# Review of a minibinder against a class II aldolase/adducin family protein

The target was a class II aldolase/adducin family protein from Hyphomicrobiales.

Target sequence: MLDFGDKEALQTTCISSPFTRFDRIGTIRSKREGLYETRPATGAVVHLHATYATALSCLADIDAEDCVPPLTPYVIMRVGQVRLVPYVRPGDAKAGDLIRALGGCHSAVLLVNHGPVVAGKDIASAVYAAEELKETAKLLLFLRGMRTRLLTVEQMNELKSVFG

Starting binder sequence: LEVLEIEANGVVYQAAVDPEDPPWLPTQAAVRNREAGTQAEFEIRRVGDDYEAELQEQEPIPQ

Backbone model:
């Protein structure tokens, strides 16, 4: 590791020092293995604690099969269907088993009481998906309790056929 | 989100962090460098206004 002061530390730093490692079995390793095994084109996986997505994961009445409904065409195009994964304690490897059980059909999941795990073929697509998921979760929370117009199944199918 | 370049053992990876995440919670990332044929896991922590990355694992991409 090179330490050329604050500016070098801000951009590209690899720390190889022995500081406390989290239990690798229950965090990104198990989640990434579920996604890599079922989605071999995956090149980047990011686990975030985005406030609005976390808040959405805490709601008792959201649809676990599709917890980010089609509010905008952009969430359909960049993210697709998002599944709600049952709660597991931090560090528990069961999270990977639950993601694996989804059969590779989803590039993003929402961990109950926790936050999103987002995959992309490369870092750019993972970032775009994560940004869209964050924005959509924020909008869903703002609109909660209001009568909301969603995209219809026909509109979603047209969008997928043109851009999918 | 913000993309960081992280060098580990001569290989550069691109990972993402979210400045809007709670700063006390580390970001965990798993990223592949297909040109180099390797993949890595990083734990990325907010340190002041900057980020520091710790290499958790680096291995060849499985066939």
């Amino acid at each position: 590791m090179l330490d050329f002061g604050d500016k070098e530390a801000l951009q590209t730093t690899c720390i190889s020092s022995p500081f406390t490692r989290f239990d690798r079995i229950g965090t990104i390793r198990s989640k990434r293995e579920g996604l890599y095994e079922t989605r071999p084109a995956t090149g980047a996986v990011v686990h975030l604690h985005a406030t609005y997505a976390t808040a959405l994961s805490c709601l008792a009445d959201i649809d676990a099969e599709d917890c980010v409904p089609p509010l905008t065409p952009y969430v359909i195009m960049r993210v697709g269907q998002v599944r709600l994964v049952p709660y597991v304690r931090p560090g528990d490897a069961k999270a990977g088993d639950l993601i694996r059980a989804l059969g590779g059909c989803h590039s993003a999941v929402l961990l109950v009481n926790h936050g999103p795990v987002v995959a992309g073929k490369d870092i750019a697509s993972a970032v775009y998906a994560a940004e869209e998921l964050k924005e959509t979760a924020k909008l869903l929370l703002f609109l909660r309790g209001m009568r909301t117009r969603l995209l219809t199944v026909e509109q979603m199918n047209e969008l997928k056929s043109v851009f999918g | 989100l913000e993309v960081l370049e992280i060098e580990a053992n001569g290989v550069v990876y691109q990972a993402a962090v979210d400045p809007e995440d709670p700063p006390w919670l580390p970001t965990q990332a798993a990223v592949r460098n297909r040109e180099a044929g390797t993949q890595a896991e990083f734990e990325i922590r907010r340190v002041g206004d900057d980020y520091e990355a710790e290499l958790q694992e680096q291995e060849p991409i499985p066939q």

All structures and binding outcomes described here were predicted by computation, and none was measured in an assay.

1. I'd call the first edit, glutamate 20 to glutamine, neutral for predicted binding. Glu20, in a binder loop, had formed a salt bridge with Lys134 on a target helix, and Gln20 made a hydrogen bond to the same lysine. The charge seemed dispensable, perhaps because the binder's nearby Asp18 also paired with Lys134. The starting design remained the parent sequence.

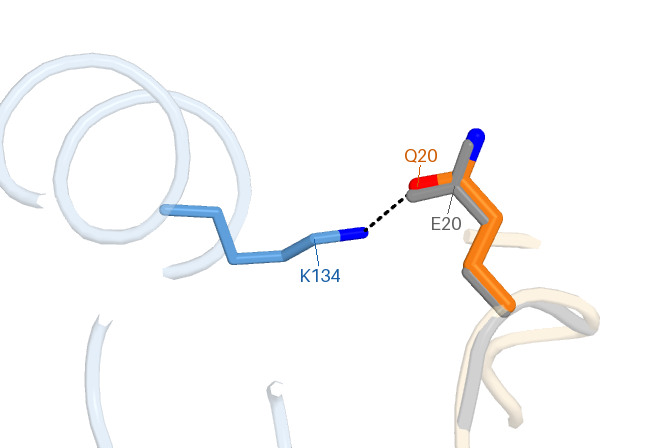
Glutamate 20 to glutamine beside target Lys134, with the old side chain in gray, the new one in orange and the target residue in blue. In every panel, a dashed line is a polar contact in that particular model; the text counts only contacts that most of the models share.

2. For leucine 25 to histidine, predicted binding to the target was lower. Both side chains rested against the target's loop residue His49, but with histidine in this loop the binder shifted its position, and its Ala30 gained a backbone hydrogen bond to target Tyr36. A nonpolar leucine may have covered His49 better than a polar ring could. The edit was dropped.

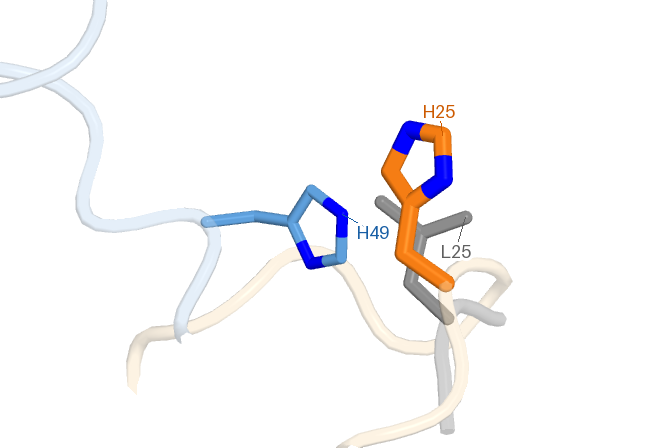
Leucine 25 to histidine, shown with target His49.

3. Leucine 1 to glycine, applied to this binder, yielded a far looser predicted binder of the target. At the binder's N-terminus, Leu1 had nestled against target Leu48 and the helical residues Val127, Ala130 and Glu131, with a backbone hydrogen bond to Glu131. The glycine variant could not be placed reliably on the target. Since glycine has no side chain to bury, the likely cause was the loss of a hydrophobic anchor, and the parent sequence kept its leucine.

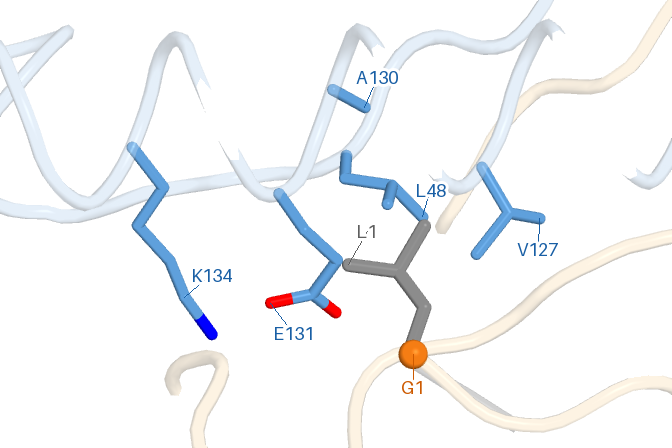
Leucine 1 to glycine, shown with target Leu48, Val127, Ala130, Glu131 and Lys134.

4. The annotation for glutamine 56 to tyrosine was affinity-enhancing, as predicted by the computation. Gln56, on the binder's fifth strand, had made a backbone hydrogen bond to target Arg21. Tyr56 instead hydrogen-bonded to the backbone of target Phe22, and elsewhere binder Gln28 came to lie against target His47. The larger, stiffer aromatic side chain may have seated this strand more firmly. This variant became the parent sequence.

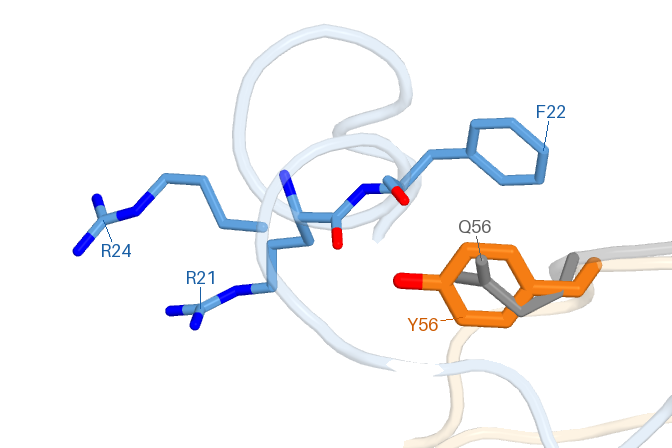
Glutamine 56 to tyrosine, shown with target Arg21, Phe22 and Arg24.

5. I'd call glutamine 14 to glutamate neutral for modelled binding. Either residue, on the binder's second strand, leaned on target Ile123, suggesting that their shared shape mattered more than charge. Binder Tyr56 picked up a contact with target Thr27, while binder Leu1 and Val3 lost touch with target Leu48 and Ile123, respectively. The edit was not carried forward.

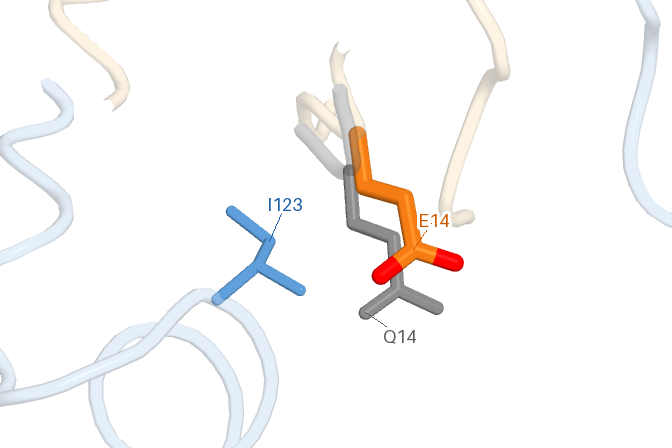
Glutamine 14 to glutamate, shown with target Ile123.

6. For glutamine 39 to arginine, computed binding was lower. Gln39, on the binder's fourth strand, had only grazed target Arg32 and Tyr36, and Arg39 found no lasting partner. The binder moved, its Glu41 lost packing against target Ile28 and Arg32, and its Pro22 left target His49. A positive charge introduced near the target's Arg32 may have unsettled the fit. Gln39 stayed.

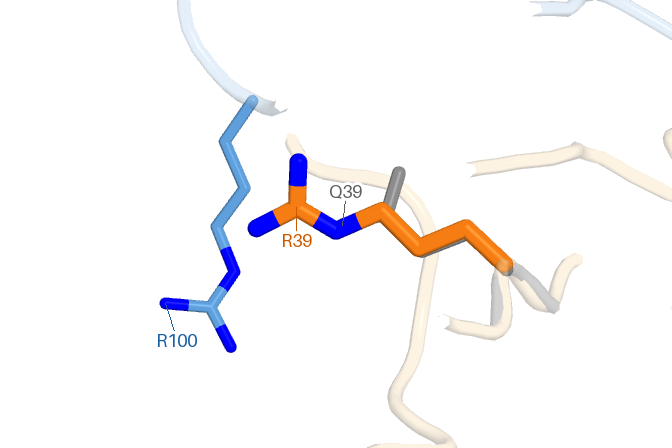
Glutamine 39 to arginine, with the old binder superimposed on the new pose and target Arg100 drawn.

7. Alanine 30 to lysine yielded a far looser binder in the prediction. Ala30 sat on the binder's third strand, paired backbone to backbone with target Val45, touching target Arg32 and making a backbone hydrogen bond to target Tyr36. Lys30 kept all of this, and added packing against Tyr36 and a salt bridge to target Glu33. However, the binder shifted: its Glu41 left target Ile28, and its Glu59 lost a salt bridge to target Arg32 and ended up near the like-charged Glu33. Making room for the long side chain probably cost more than the new contacts returned, and the edit was discarded.

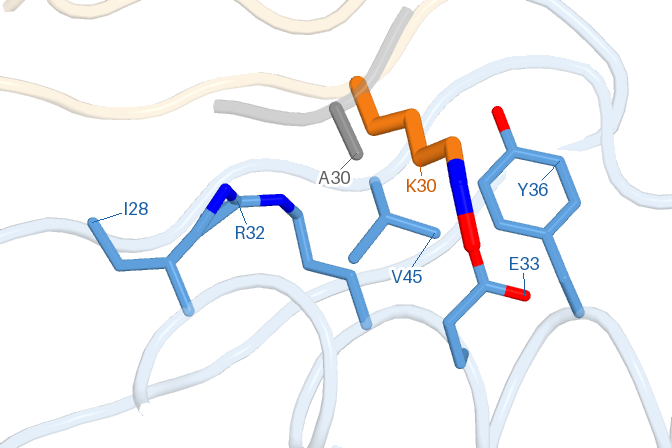
Alanine 30 to lysine, shown with target Ile28, Arg32, Glu33, Tyr36 and Val45.

8. Glutamate 43 to isoleucine was annotated as affinity-neutral in the prediction. On the binder's fourth strand, Glu43 had merely brushed target Ile25, whereas Ile43 lay against target Thr20 and Arg24. Binder Leu1 meanwhile lost its contact with target Leu48. The changes may have cancelled, or the new packing may have been worth little. The parent sequence was unchanged.

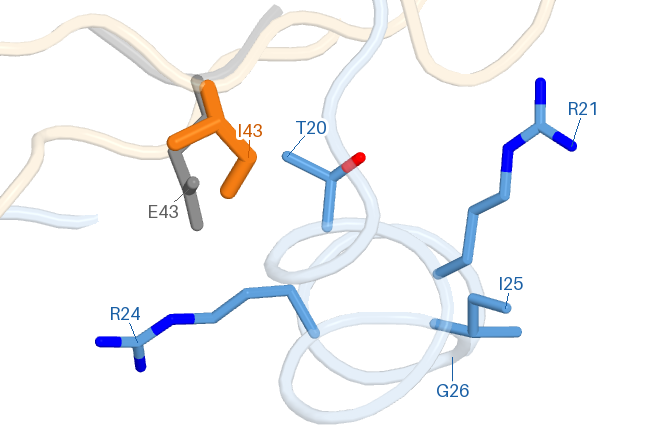
Glutamate 43 to isoleucine, shown with target Thr20, Arg21, Arg24, Ile25 and Gly26.

9. I'd call glutamate 59 to valine neutral for expected binding. Glu59, on the binder's fifth strand, had formed a salt bridge with target Arg32, and Val59 made no consistent contact. The binder also shifted, and its Val3 came away from target Ile123. This salt bridge apparently contributed little, as is common for ion pairs exposed to water. Glu59 was retained.

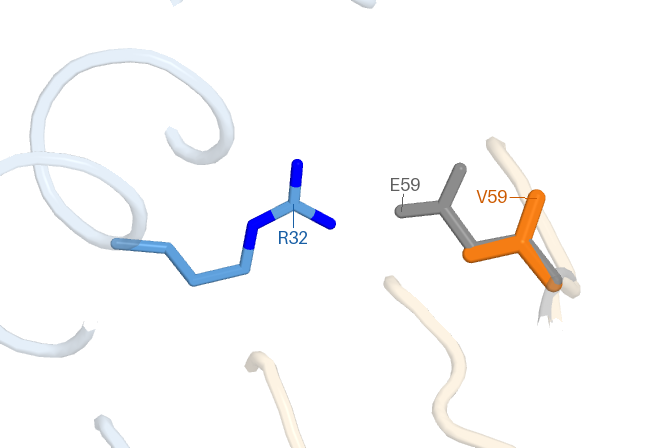
Glutamate 59 to valine, shown with target Arg32.

10. For leucine 1 to methionine, predicted binding was higher. Met1 touched the same target residues as leucine had (Leu48, Val127, Ala130 and Glu131) and kept the backbone hydrogen bond to Glu131. Backbone hydrogen bonds appeared from binder Glu5 to target Leu10 and from binder Pro26 to target His49, while binder Val3 lost its contact with target Ile123. Together with the glycine round, this suggested that the site favored a substantial hydrophobic side chain, with flexible, unbranched methionine fitting it better. Met1 joined Tyr56 in the parent sequence.

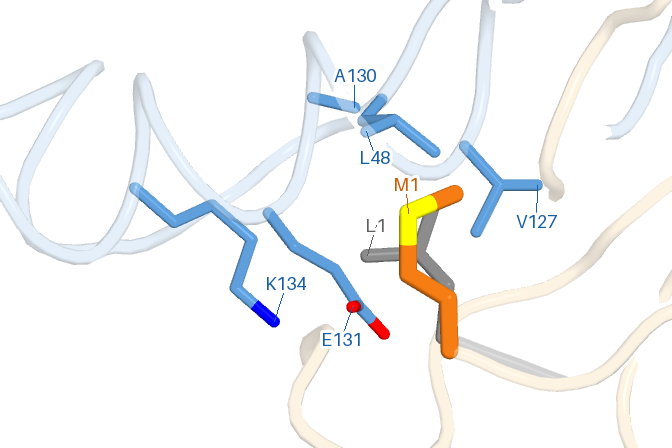
Leucine 1 to methionine, shown with target Leu48, Val127, Ala130, Glu131 and Lys134.

11. Glutamate 41 to aspartate, applied to this binder, yielded a tighter predicted binder. From the fourth strand, Glu41 had stretched across the target's helical Ile28, Arg29 and Arg32, forming a salt bridge with Arg32. Asp41 kept only the Ile28 contact and the salt bridge. Binder Gln39 settled against target Tyr36, and binder Pro26 lost its hydrogen bond to target His49. The shorter acid may have held the same charge pair with less crowding or less loss of flexibility. Asp41 was carried into the parent sequence.

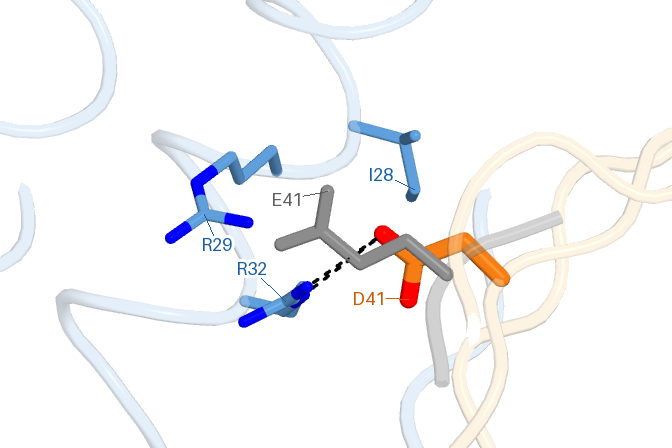
Glutamate 41 to aspartate, shown with target Ile28, Arg29 and Arg32.

12. The computed annotation for glutamate 54 to glutamine was affinity-neutral. Glu54, on the binder's fifth strand, had made only glancing contact with target Ile15 and Arg24, and Gln54 rested on target Phe19. Trading the charge for this contact brought no evident benefit, so the edit was left out.

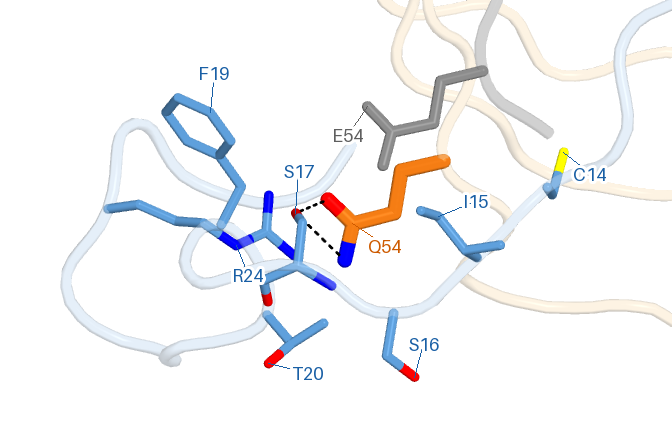
Glutamate 54 to glutamine, shown with target residues including Ile15, Phe19 and Arg24.

13. I'd call glutamine 39 to glutamate neutral for predicted binding. Binder Gln39 had by now been lying against target Tyr36, whereas Glu39 only skimmed target Tyr36 and Arg32. Binder Glu59 lost its salt bridges to target Arg29 and Arg32, and binder Glu57 gained one to that same Arg32. The acids on this face seemed able to stand in for one another. The parent sequence kept Gln39.

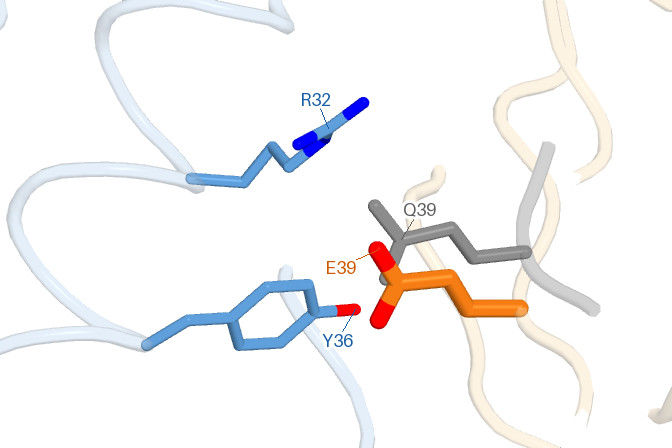
Glutamine 39 to glutamate, shown with target Arg32 and Tyr36.

14. For tyrosine 56 to tryptophan, modelled binding was steady. In the current parent sequence, Tyr56 lay against target Arg24, and Trp56 kept that contact while also reaching target Thr27. Aromatic rings commonly pack well against arginine, which would fit both residues serving equally here and tyrosine outdoing glutamine. Tyr56 stayed.

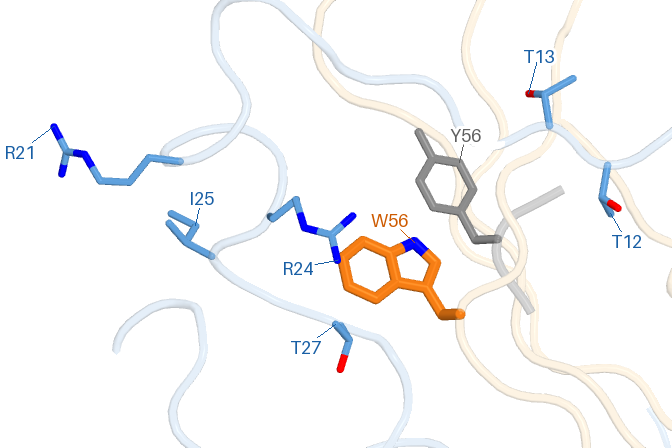
Tyrosine 56 to tryptophan, shown with target residues including Arg21, Arg24 and Thr27.

15. Glutamine 39 to leucine yielded a looser binder in the computation. Leu39 kept the contact with target Tyr36 and added one with target Arg32. The binder's own Arg32 gained contacts with target Pro40 and Thr42, and its Pro26 regained the hydrogen bond to target His49, while its Arg34 lost a hydrogen bond to the Thr42 backbone. These mostly added contacts did not explain the decline. Across the variants, position 39 appeared to prefer a polar side chain without positive charge, and the edit was dropped.

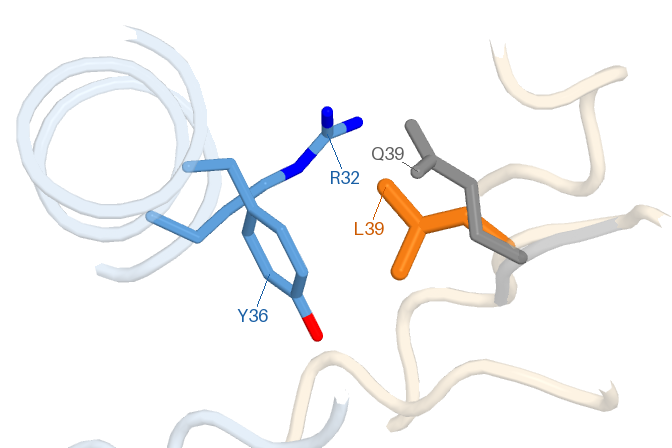
Glutamine 39 to leucine, shown with target Arg32 and Tyr36.

16. Aspartate 41 to serine was annotated as affinity-reducing in the prediction. Ser41 offered target Arg32 a hydrogen bond in place of the salt bridge and no longer touched target Ile28. The binder shifted and its Gln39 left target Tyr36. Although binder Glu57 formed a salt bridge with target Arg32 and binder Pro26 bonded to target His49, these apparently could not replace an acid at position 41. Asp41 was retained.

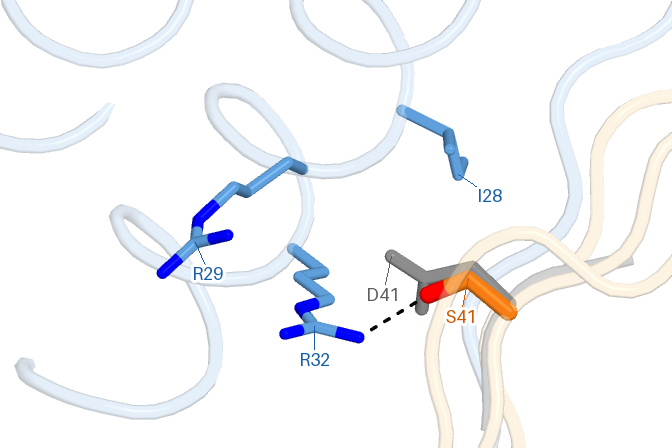
Aspartate 41 to serine, shown with target Ile28, Arg29 and Arg32.

17. I'd call alanine 30 to valine a loser for predicted binding, by a wide margin. Val30 preserved alanine's contacts, including the backbone pairing with target Val45, and also pressed against target Tyr36, which lost its contact with binder Gln39. That exchange alone hardly accounted for so large a drop. With lysine also faring badly, the simplest inference was that this position had room only for a small side chain. Ala30 stayed.

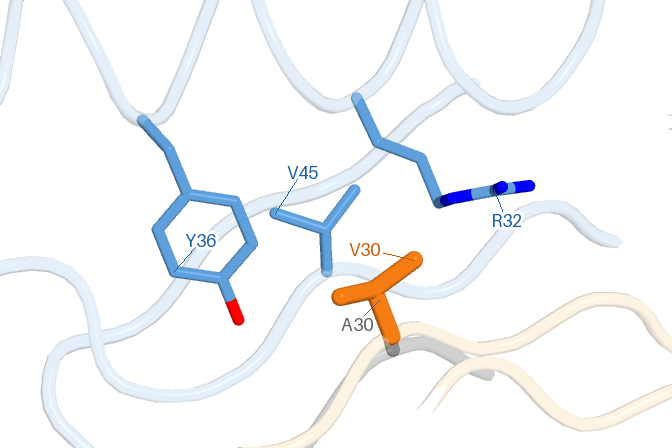
Alanine 30 to valine, shown with target Arg32, Tyr36 and Val45.

18. For arginine 34 to valine, expected binding was steady. From a binder loop, Arg34 had hydrogen-bonded to the backbone of target Pro40 and Thr42, while Val34 had no persistent contact with the target. Bonds made by a long, mobile side chain may have offered little net gain. The parent sequence was left as it stood.

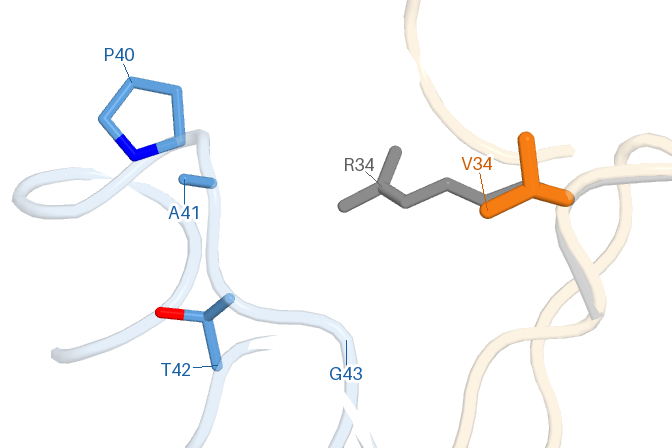
Arginine 34 to valine, shown with target Pro40, Ala41, Thr42 and Gly43.

The best design was the parent sequence reached in round 11, combining glutamine 56 to tyrosine, leucine 1 to methionine and glutamate 41 to aspartate. It was predicted to bind far better than the starting design, and its interface was modelled with confidence.

Final binder sequence: MEVLEIEANGVVYQAAVDPEDPPWLPTQAAVRNREAGTQADFEIRRVGDDYEAELYEQEPIPQ

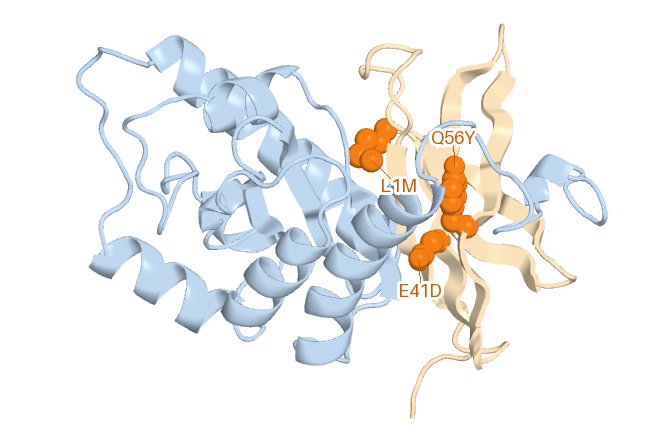
The whole final complex, with the target in pale blue, the binder in pale orange and the side chains that differ from the start as orange spheres.

The predictions favored a binder whose third strand ran along a target strand, with binder Gln28, Ala30 and Arg32 pairing through their backbones with target His47, Val45 and Gly43. Around that pairing, they favored a sizeable hydrophobic residue at position 1, methionine over leucine, against target Leu48, Val127, Ala130 and Glu131. They also favored a short acid at position 41 for target Arg32, an aromatic ring at position 56 near target Arg24, and leucine over histidine at position 25 beside target His49. The single edits tried at binder positions 14, 20, 34, 43, 54 and 59 made little predicted difference, even when a salt bridge was lost. The predictions disfavored arginine or leucine at position 39 and serine in place of Asp41, and they weighed most heavily against removing the side chain at position 1 or enlarging Ala30.